# Side-chain changes in a minibinder against lumazine synthase

A tyrosine stands out on one β-strand of 6,7-dimethyl-8-ribityllumazine synthase from Caulobacterales, its aromatic ring flanked in sequence by acidic residues. This strand and the neighboring helix and loops form the target site for a 76-residue minibinder. Nothing here has been assayed: the structures and all effects on binding are a model's predictions.

Target sequence: MVEDKIRLLIVEARRYSGLSDALLQGAAQAIDAQGAEYDVITVSEAMQIPAAIALAEEAGHRPVGVRYDGFVALGVIIRGETYHSEVMANETARGLNDLSFGKRLAIGYGVVNVDEEDQAWTRARASEGDRGGKAAQQCLEIVGLKRQLLGLGR

Starting binder: SKDIEDFMRKKLAEIMGIDPDDILSIDYYIEGNHARIRFRLKSNPDPELELAMSAKSFDKKLKKFLKKKKKKKKKQ

Structure prediction before any mutation:
């Protein structure tokens, strides 16, 4: 009776706690619907998410570590802080792509980049844009693809 | 309680690689559908750190941990 359940790590930046709660709710719902499990690590800023994922992947190689099947990046970037938001969004996306391609990690992208807070709510709420849920679904799809194409049997 | 703290220390070690002896303080709370473990490290005590999981998963794994611990106590 061994369970081969998918286990994901959500890495979230909680600069906007209410919006982060909405993203996390959507991601959690999508993961639960697939019978998968998840843990959540919080970082201060979106740009820290790629590094946190890289560290978590390395930590999974320890004797007592958890090996995650995939990762979900959640964050909100609102342009109101002017030009810093573009750099933050670009470097976060680049870091995640580097990990996805270079380390073949299954990563769902749930970092919302908008001009105004109302736009962020529209994208974050599970009942509306559900970007957290879609990121989790994207991650689960990549996990499935990895298992089928690479023959990992997960 | 001490049993719940032991469970949480185990989860911090498994998920984040944290040495149980480096933990200065540890507690948890339920927020929505999530259990959030809050902790501070002796090596870096300023930030309060968090590890979260679904409340359902927390409860299920805690119950399993307590049953396993109870069985060990009976064998001794």
């Amino acid at each position: 009776m061994v369970e081969d359940k998918i286990r994901l790590l959500i890495v979230e930046a909680r600069r906007y706690s209410g919006l982060s709660d909405a993203l996390l709710q959507g991601a959690a719902q999508a993961i639960d619907a697939q019978g998968a499990e998840y843990d959540v690590i919080t970082v201060s800023e979106a740009m820290q998410i790629p590094a946190a994922i890289a560290l978590a992947e390395e930590a999974g190689h320890r004797p007592v570590g958890v090996r995650y099947d995939g990762f979900v990046a959640l964050g909100v970037i609102i342009r109101g802080e002017t030009y810093h938001s573009e750099v933050m969004a670009n470097e976060t996306a680049r870091g995640l792509n580097d990990l996805s391609f270079g380390k073949r990690l299954a990563i769902g992208y749930g970092v919302v980049n908008v001009d105004e807070e109302d736009q962020a709510w529209t994208r974050a709420r599970a009942s509306e844009g559900d970007r957290g849920g879609k990121a989790a679904q994207q991650c689960l799809e990549i996990v499935g693809l990895k298992r089928q194409l690479l023959g990992l049997g997960r | 309680s001490k049993d719940i703290e032991d469970f949480m220390r185990k989860k911090l070690a498994e998920i984040m690689g944290i040495d149980p002896d480096d933990i200065l303080s540890i507690d948890y709370y339920i927020e929505g559908n999530h259990a959030r473990i809050r902790f501070r490290l002796k090596s870096n005590p300023d930030p309060e750190l968090e590890l979260a999981m679904s409340a359902k998963s927390f409860d299920k794994k805690l119950k399993k941990f307590l049953k396993k611990k109870k069985k060990k106590k009976k064998k001794q």

In the starting complex, binder His34 and Ser54 lie against that tyrosine, target Tyr38, while binder Ala52 pairs its backbone with target Val40. The binder's first helix places Glu14 by target Val66 and Ile15 against target Asp39. From the second helix, Lys61 forms a salt bridge with target Glu37. Each round alters the best binder so far, called the reference, which is initially the starting design.

Round 1. A52L, in the binder's third strand, is predicted to be deleterious. Alanine rests against target Val40 and shares a backbone hydrogen bond with it; with leucine, the binder cannot be placed confidently. Paired backbones hold their side chains close to the partner, so there may be too little room for leucine.

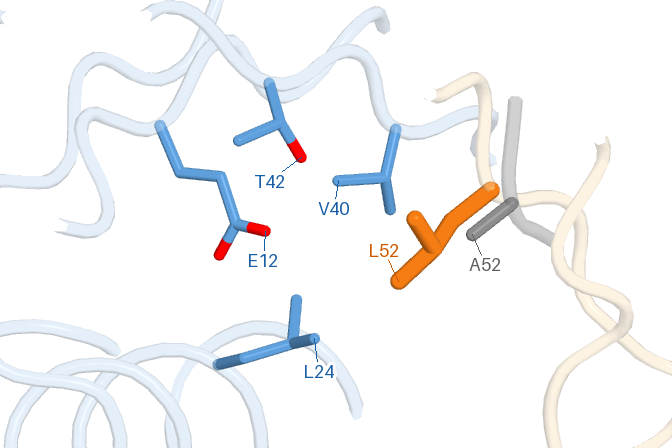
A52L near target Glu12, Leu24, Val40 and Thr42, with the old side chain gray, the new one orange and target residues blue. These views use one predicted model apiece and draw its polar contacts as dashes; the text counts only contacts that most of the models share.

Round 2. E14D, in the first helix, reduces predicted binding. Binder Glu14 makes a main-chain hydrogen bond with target Val66, whereas the variant has no reliable docked position. Charge is conserved, so the cause may be aspartate's shorter reach or its weaker tendency to form a helix.

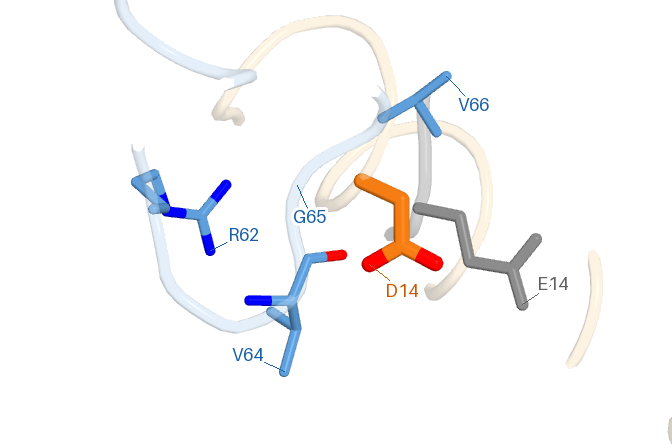
E14D beside target Arg62, Val64, Gly65 and Val66.

Round 3. With K11R/A13L/E31D/N33I, predicted binding is improved. In the binder's first helix, Arg11 forms a salt bridge with target Asp39 that lysine lacked, although it also approaches the positive target Arg7. Binder Leu13 lies against target Val64 and makes a backbone hydrogen bond to target Arg62, residues that alanine only grazed. Binder Asp31 no longer sits near the like-charged target Asp21, and binder Ile33 brushes target Ala28 and Tyr38. Any of these could contribute, and all four changes enter the reference.

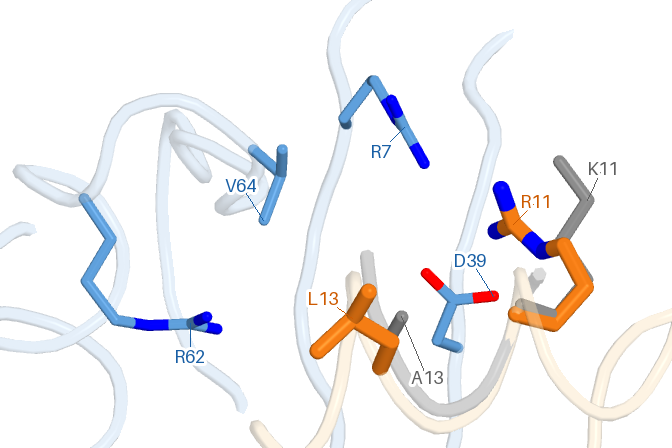
A13L and K11R with target Arg7, Asp39, Arg62 and Val64.

Round 4. The combination R11P/L13R/E14D/S54N is predicted to be harmful. Binder positions 11 and 13 lose their hold on the target, position 14 loses its hydrogen bonds, and the salt bridge from binder Lys61 to target Glu37 disappears. A new hydrogen bond from binder Asn54 to target Asp32 does not compensate. Proline may distort the first helix, but its effect cannot be separated from the rest.

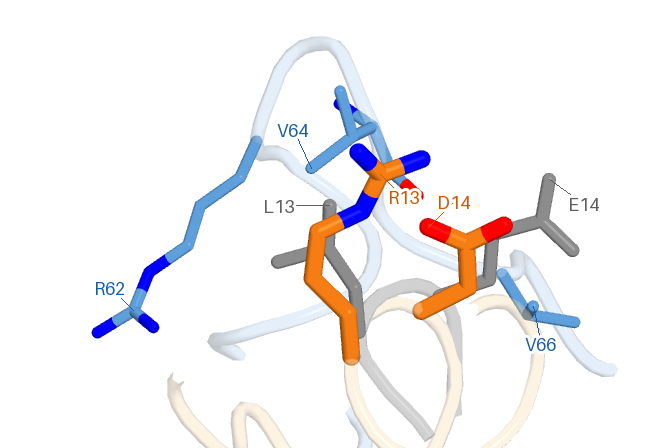
E14D and L13R beside target Arg62, Val64 and Val66.

Round 5. L13P greatly reduces predicted binding. Leucine covers target Val64 and makes a backbone hydrogen bond to target Arg62; with proline, no dependable complex emerges. Proline lacks the amide hydrogen needed within a helix and probably disrupts the segment facing this target loop.

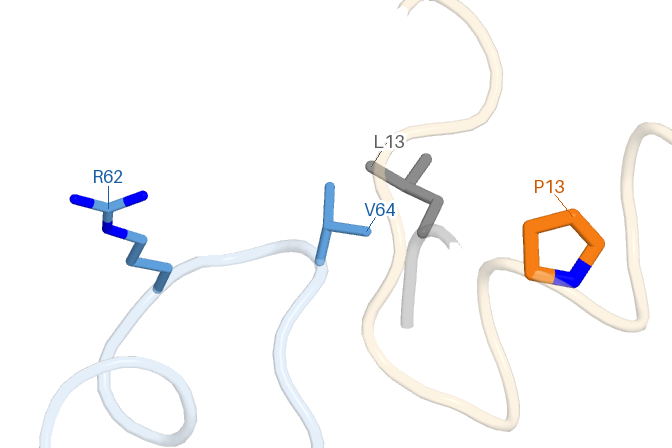
L13P with target Arg62 and Val64.

Round 6. I15V is predicted to be beneficial. Isoleucine in the binder's first helix presses on target Asp39 and Ile41. Valine, one carbon smaller, only skims these and target Arg62, Val66 and Tyr68, and may let the helix settle more comfortably. The change is carried forward, even though binder Asp31 now lies near the negative target Asp21.

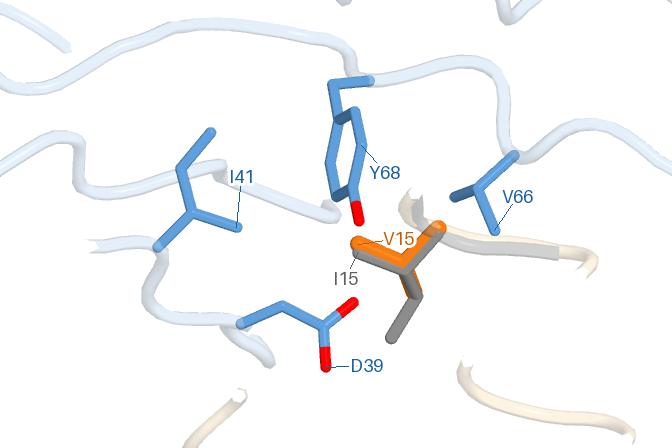
I15V among target Asp39, Ile41, Val66 and Tyr68.

Round 7. Predicted binding is reduced by A52V. Valine keeps both the backbone hydrogen bond and the packing with target Val40, so the contacts do not explain the loss. Taken with the leucine result, it suggests that this binder position suits a small side chain.

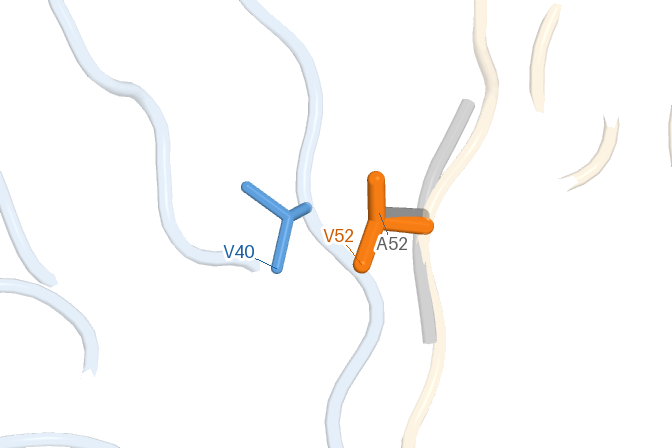
A52V beside target Val40.

Round 8. R11K/V15W/I33Y/K61N is predicted to be strongly deleterious. The set replaces the binder residues that form salt bridges with target Asp39 and Glu37 and puts large rings at lightly contacting positions. The variant cannot be docked with confidence. Crowding by binder Trp15 would fit round 6, but no single change can be blamed.

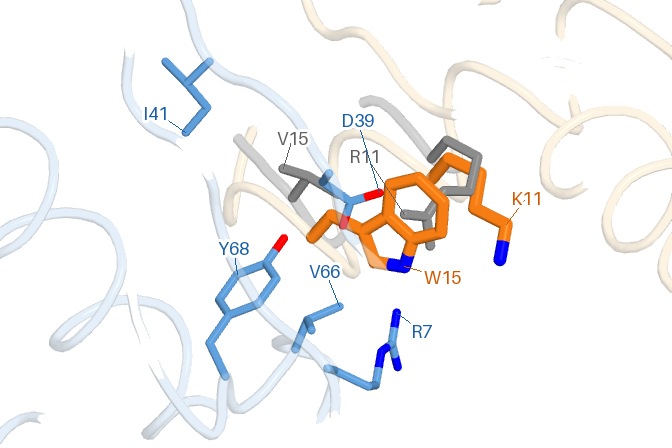
V15W and R11K with target Arg7, Asp39, Ile41, Val66 and Tyr68.

Round 9. H34I, in the second strand, is predicted to be harmful. Histidine lies against target Leu24 and Tyr38 and hydrogen-bonds to the tyrosine; isoleucine keeps only the leucine contact. Binder Ile33 gains packing with target Ala28, and binder Arg36 gains a salt bridge with target Asp21. These apparently do not replace a ring that offers both a flat surface and a polar nitrogen.

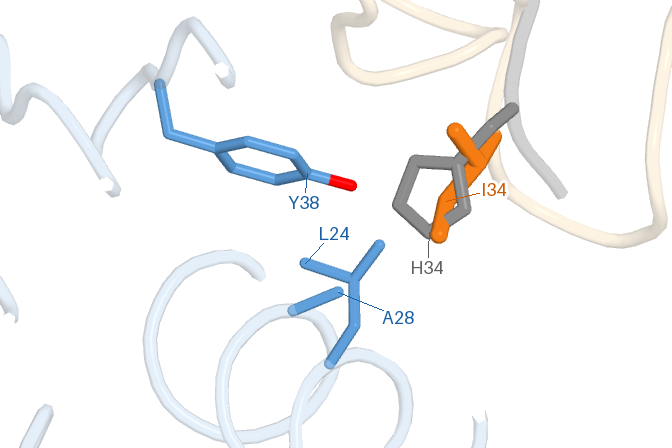
H34I near target Leu24, Ala28 and Tyr38.

Round 10. I33N restores the starting residue in a binder loop, and predicted binding is reduced. Isoleucine lightly touches target Ala28 and Tyr38, whereas asparagine finds no lasting partner. This reversal isolates one change from round 3 and suggests that even a glancing nonpolar contact is useful here.

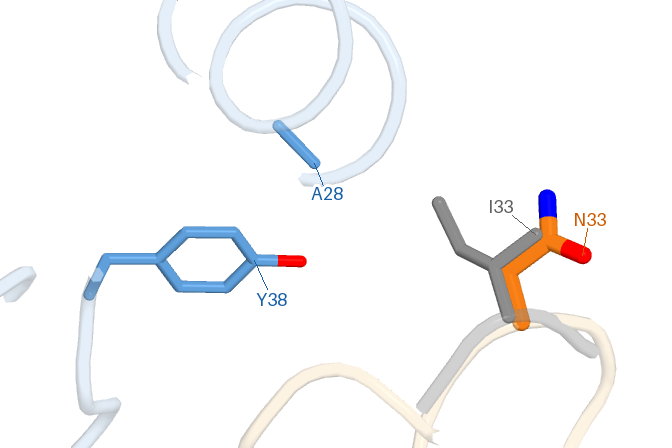
I33N with target Ala28 and Tyr38.

Round 11. With E14W, predicted binding is sharply reduced. In the reference, binder Glu14 makes backbone hydrogen bonds to target Arg62 and Val66; with tryptophan, the binder's placement becomes uncertain. The bulky indole may not fit where the helix approaches the target loop so closely.

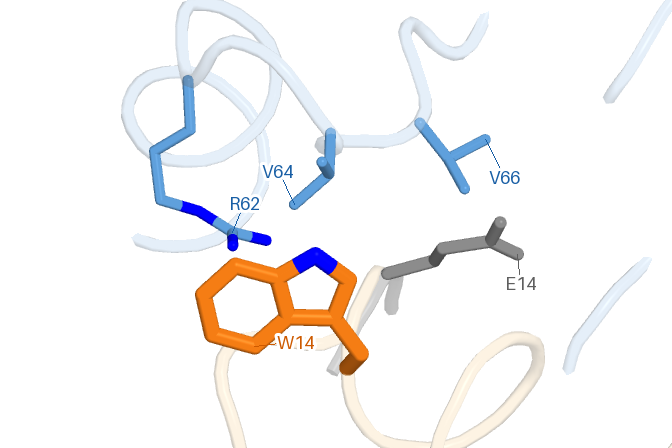
E14W laid onto the reference pose, beside target Arg62, Val64 and Val66.

Round 12. E14F is predicted to be very harmful. Again, a complex hydrogen-bonded at target Arg62 and Val66 gives way to an uncertain one. Bulk alone cannot explain this position, since the smaller aspartate also fares poorly. Glutamate's combination of length, flexibility and charge may be what suits the arginine-bearing loop.

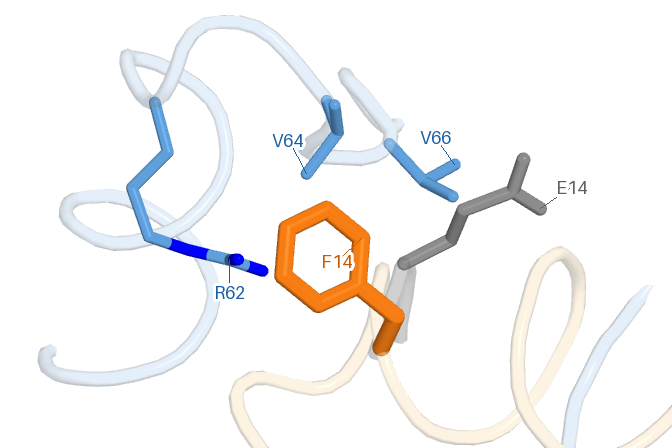
E14F superimposed on the reference pose, with target Arg62, Val64 and Val66.

Round 13. L51F, in the third strand, reduces predicted binding. Leucine only grazes target Asp39, Val40 and Ile41, while phenylalanine rests against the aspartate. A nonpolar ring is a poor partner for a carboxylate and may hinder its access to water, so closer contact need not help.

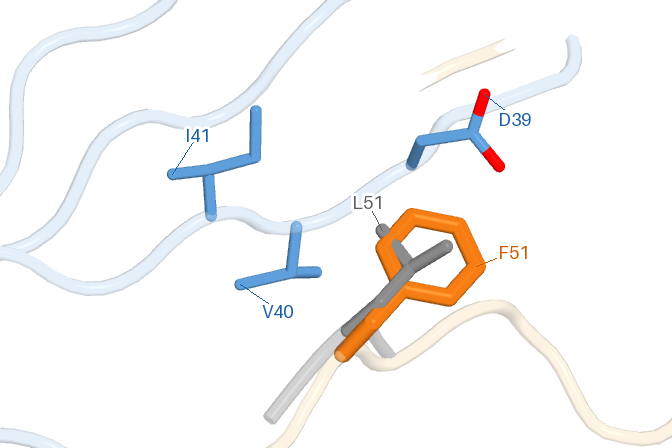
L51F near target Asp39, Val40 and Ile41.

Round 14. K10F, in the first helix, is predicted to be helpful. Lysine has no regular partner, but phenylalanine settles against target Val64, which binder Leu13 also covers. Binder Glu14 gains packing with target Gly65 and Val66 as well. Here the ring meets a nonpolar side chain, plausibly extending a small hydrophobic cluster. Phe10 joins the reference.

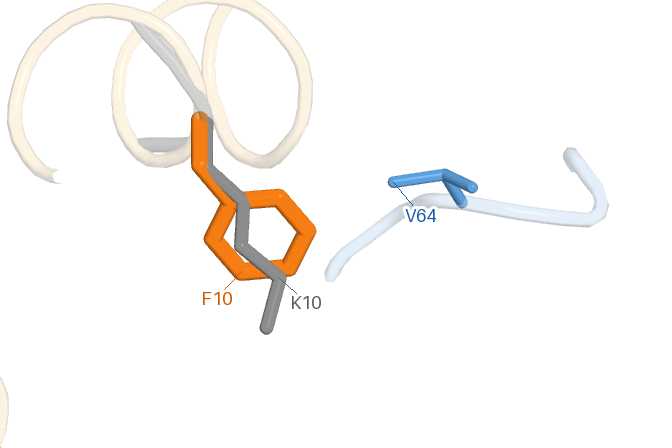
K10F beside target Val64.

Round 15. Predicted binding is greatly reduced by L13K/V15Q/L41T/A52V, and no trustworthy arrangement of the complex is found. Binder positions 13 and 15 turn polar, which may spoil the fit around target Val64 and Ile41. Binder Leu41 has no consistent target contact, so its replacement might act through the fold. A52V was already unfavorable alone, but each change's share here is unknown.

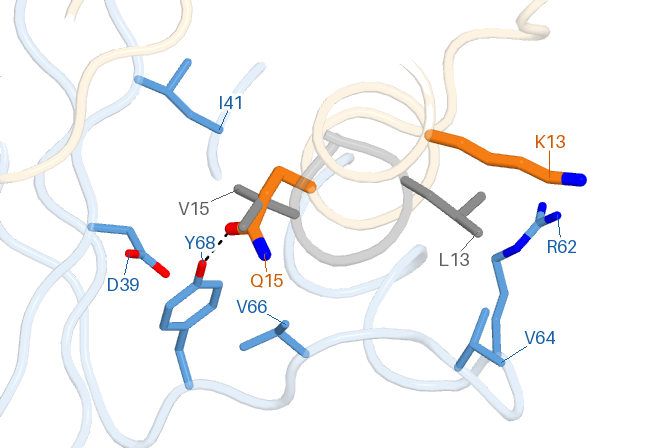
V15Q and L13K with target Asp39, Ile41, Arg62, Val64, Val66 and Tyr68.

Round 16. S54L, in the third strand, is predicted to be deleterious. Serine and leucine both lie against target Tyr38. The variant also adds packing between binder Val15 and target Ile41, and a salt bridge between binder Arg36 and target Glu12. These contacts offer no clear reason for the loss, and serine stays.

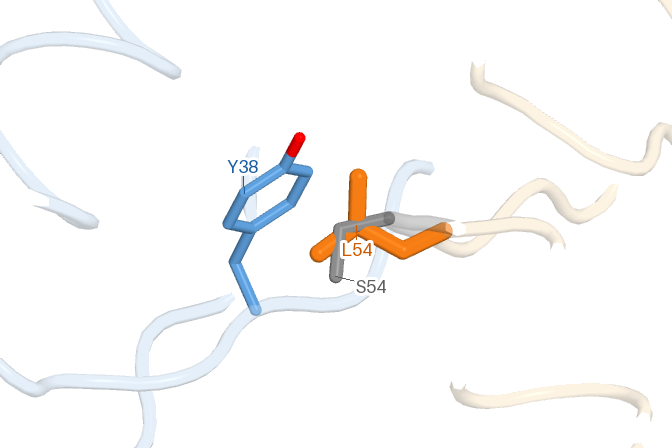
S54L beside target Tyr38.

Round 17. V15I restores the starting residue and strongly reduces predicted binding. Valine's light contacts give way to isoleucine pressing on target Asp39. The result agrees with round 6, now with binder Phe10 present, and supports the inference that space beside this aspartate is limited.

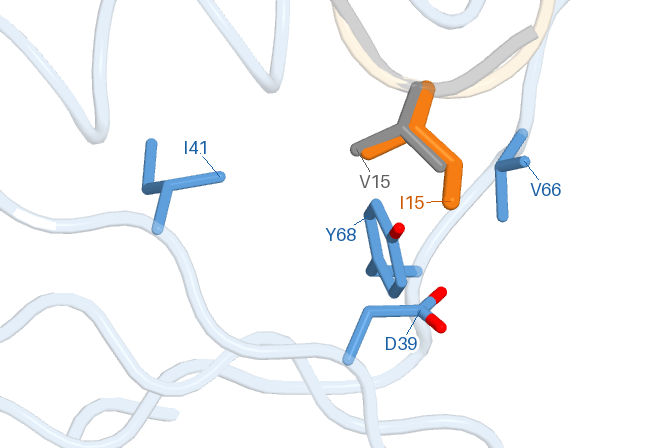
V15I among target Asp39, Ile41, Val66 and Tyr68.

Round 18. M53I, in the third strand, is predicted to be highly deleterious. Flexible methionine only brushes target Tyr38 and Asp39. The β-branched isoleucine bears on the aspartate, while binder Val15 comes against target Ile41. As in rounds 13 and 17, nonpolar bulk may be crowding a charged group.

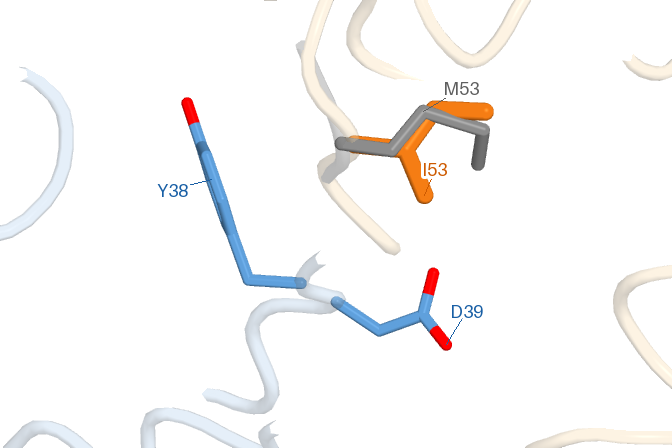
M53I with target Tyr38 and Asp39.

The best design overall is the reference from round 14, which carries K10F/K11R/A13L/I15V/E31D/N33I. Its predicted binding is greatly improved over the start, and its interface is modelled with confidence.

Final binder: SKDIEDFMRFRLLEVMGIDPDDILSIDYYIDGIHARIRFRLKSNPDPELELAMSAKSFDKKLKKFLKKKKKKKKKQ

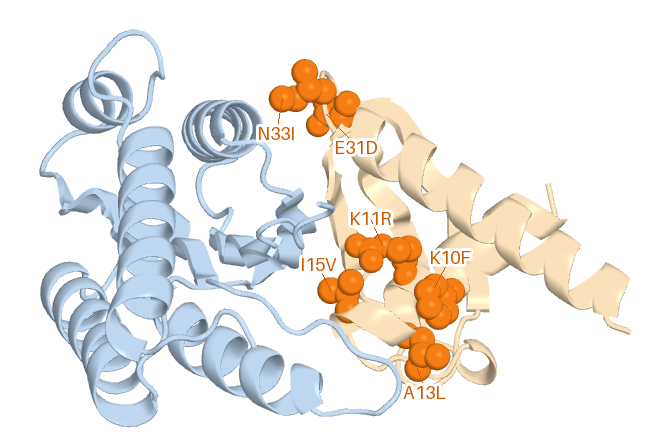
The final complex, with the target pale blue, the binder pale orange and side chains that differ from the start as orange spheres.

Against this target, the predictions favor a binder that engages both the Val64 loop and the Tyr38 strand. At the loop, they favor an unbroken helix with nonpolar binder Phe10 and Leu13 over target Val64, and glutamate at binder position 14. Along the strand, they favor a small Ala52 in the binder to pair with target Val40, and binder His34 and Ser54 around target Tyr38, with the histidine supplying a hydrogen bond and binder Ile33 a light nonpolar touch. Salt bridges from binder Arg11 to target Asp39 and from binder Lys61 to target Glu37 also feature, as does binder Met16 against target Ile41, though none of these is tested alone.

The predictions disfavor proline in the binder's first helix, aspartate or large aromatic rings at position 14, and larger aliphatic side chains at positions 52 and 54. They also disfavor nonpolar bulk against target Asp39, where binder Val15, Leu51 and Met53, all making only light contact, fare better than the replacements that press on it.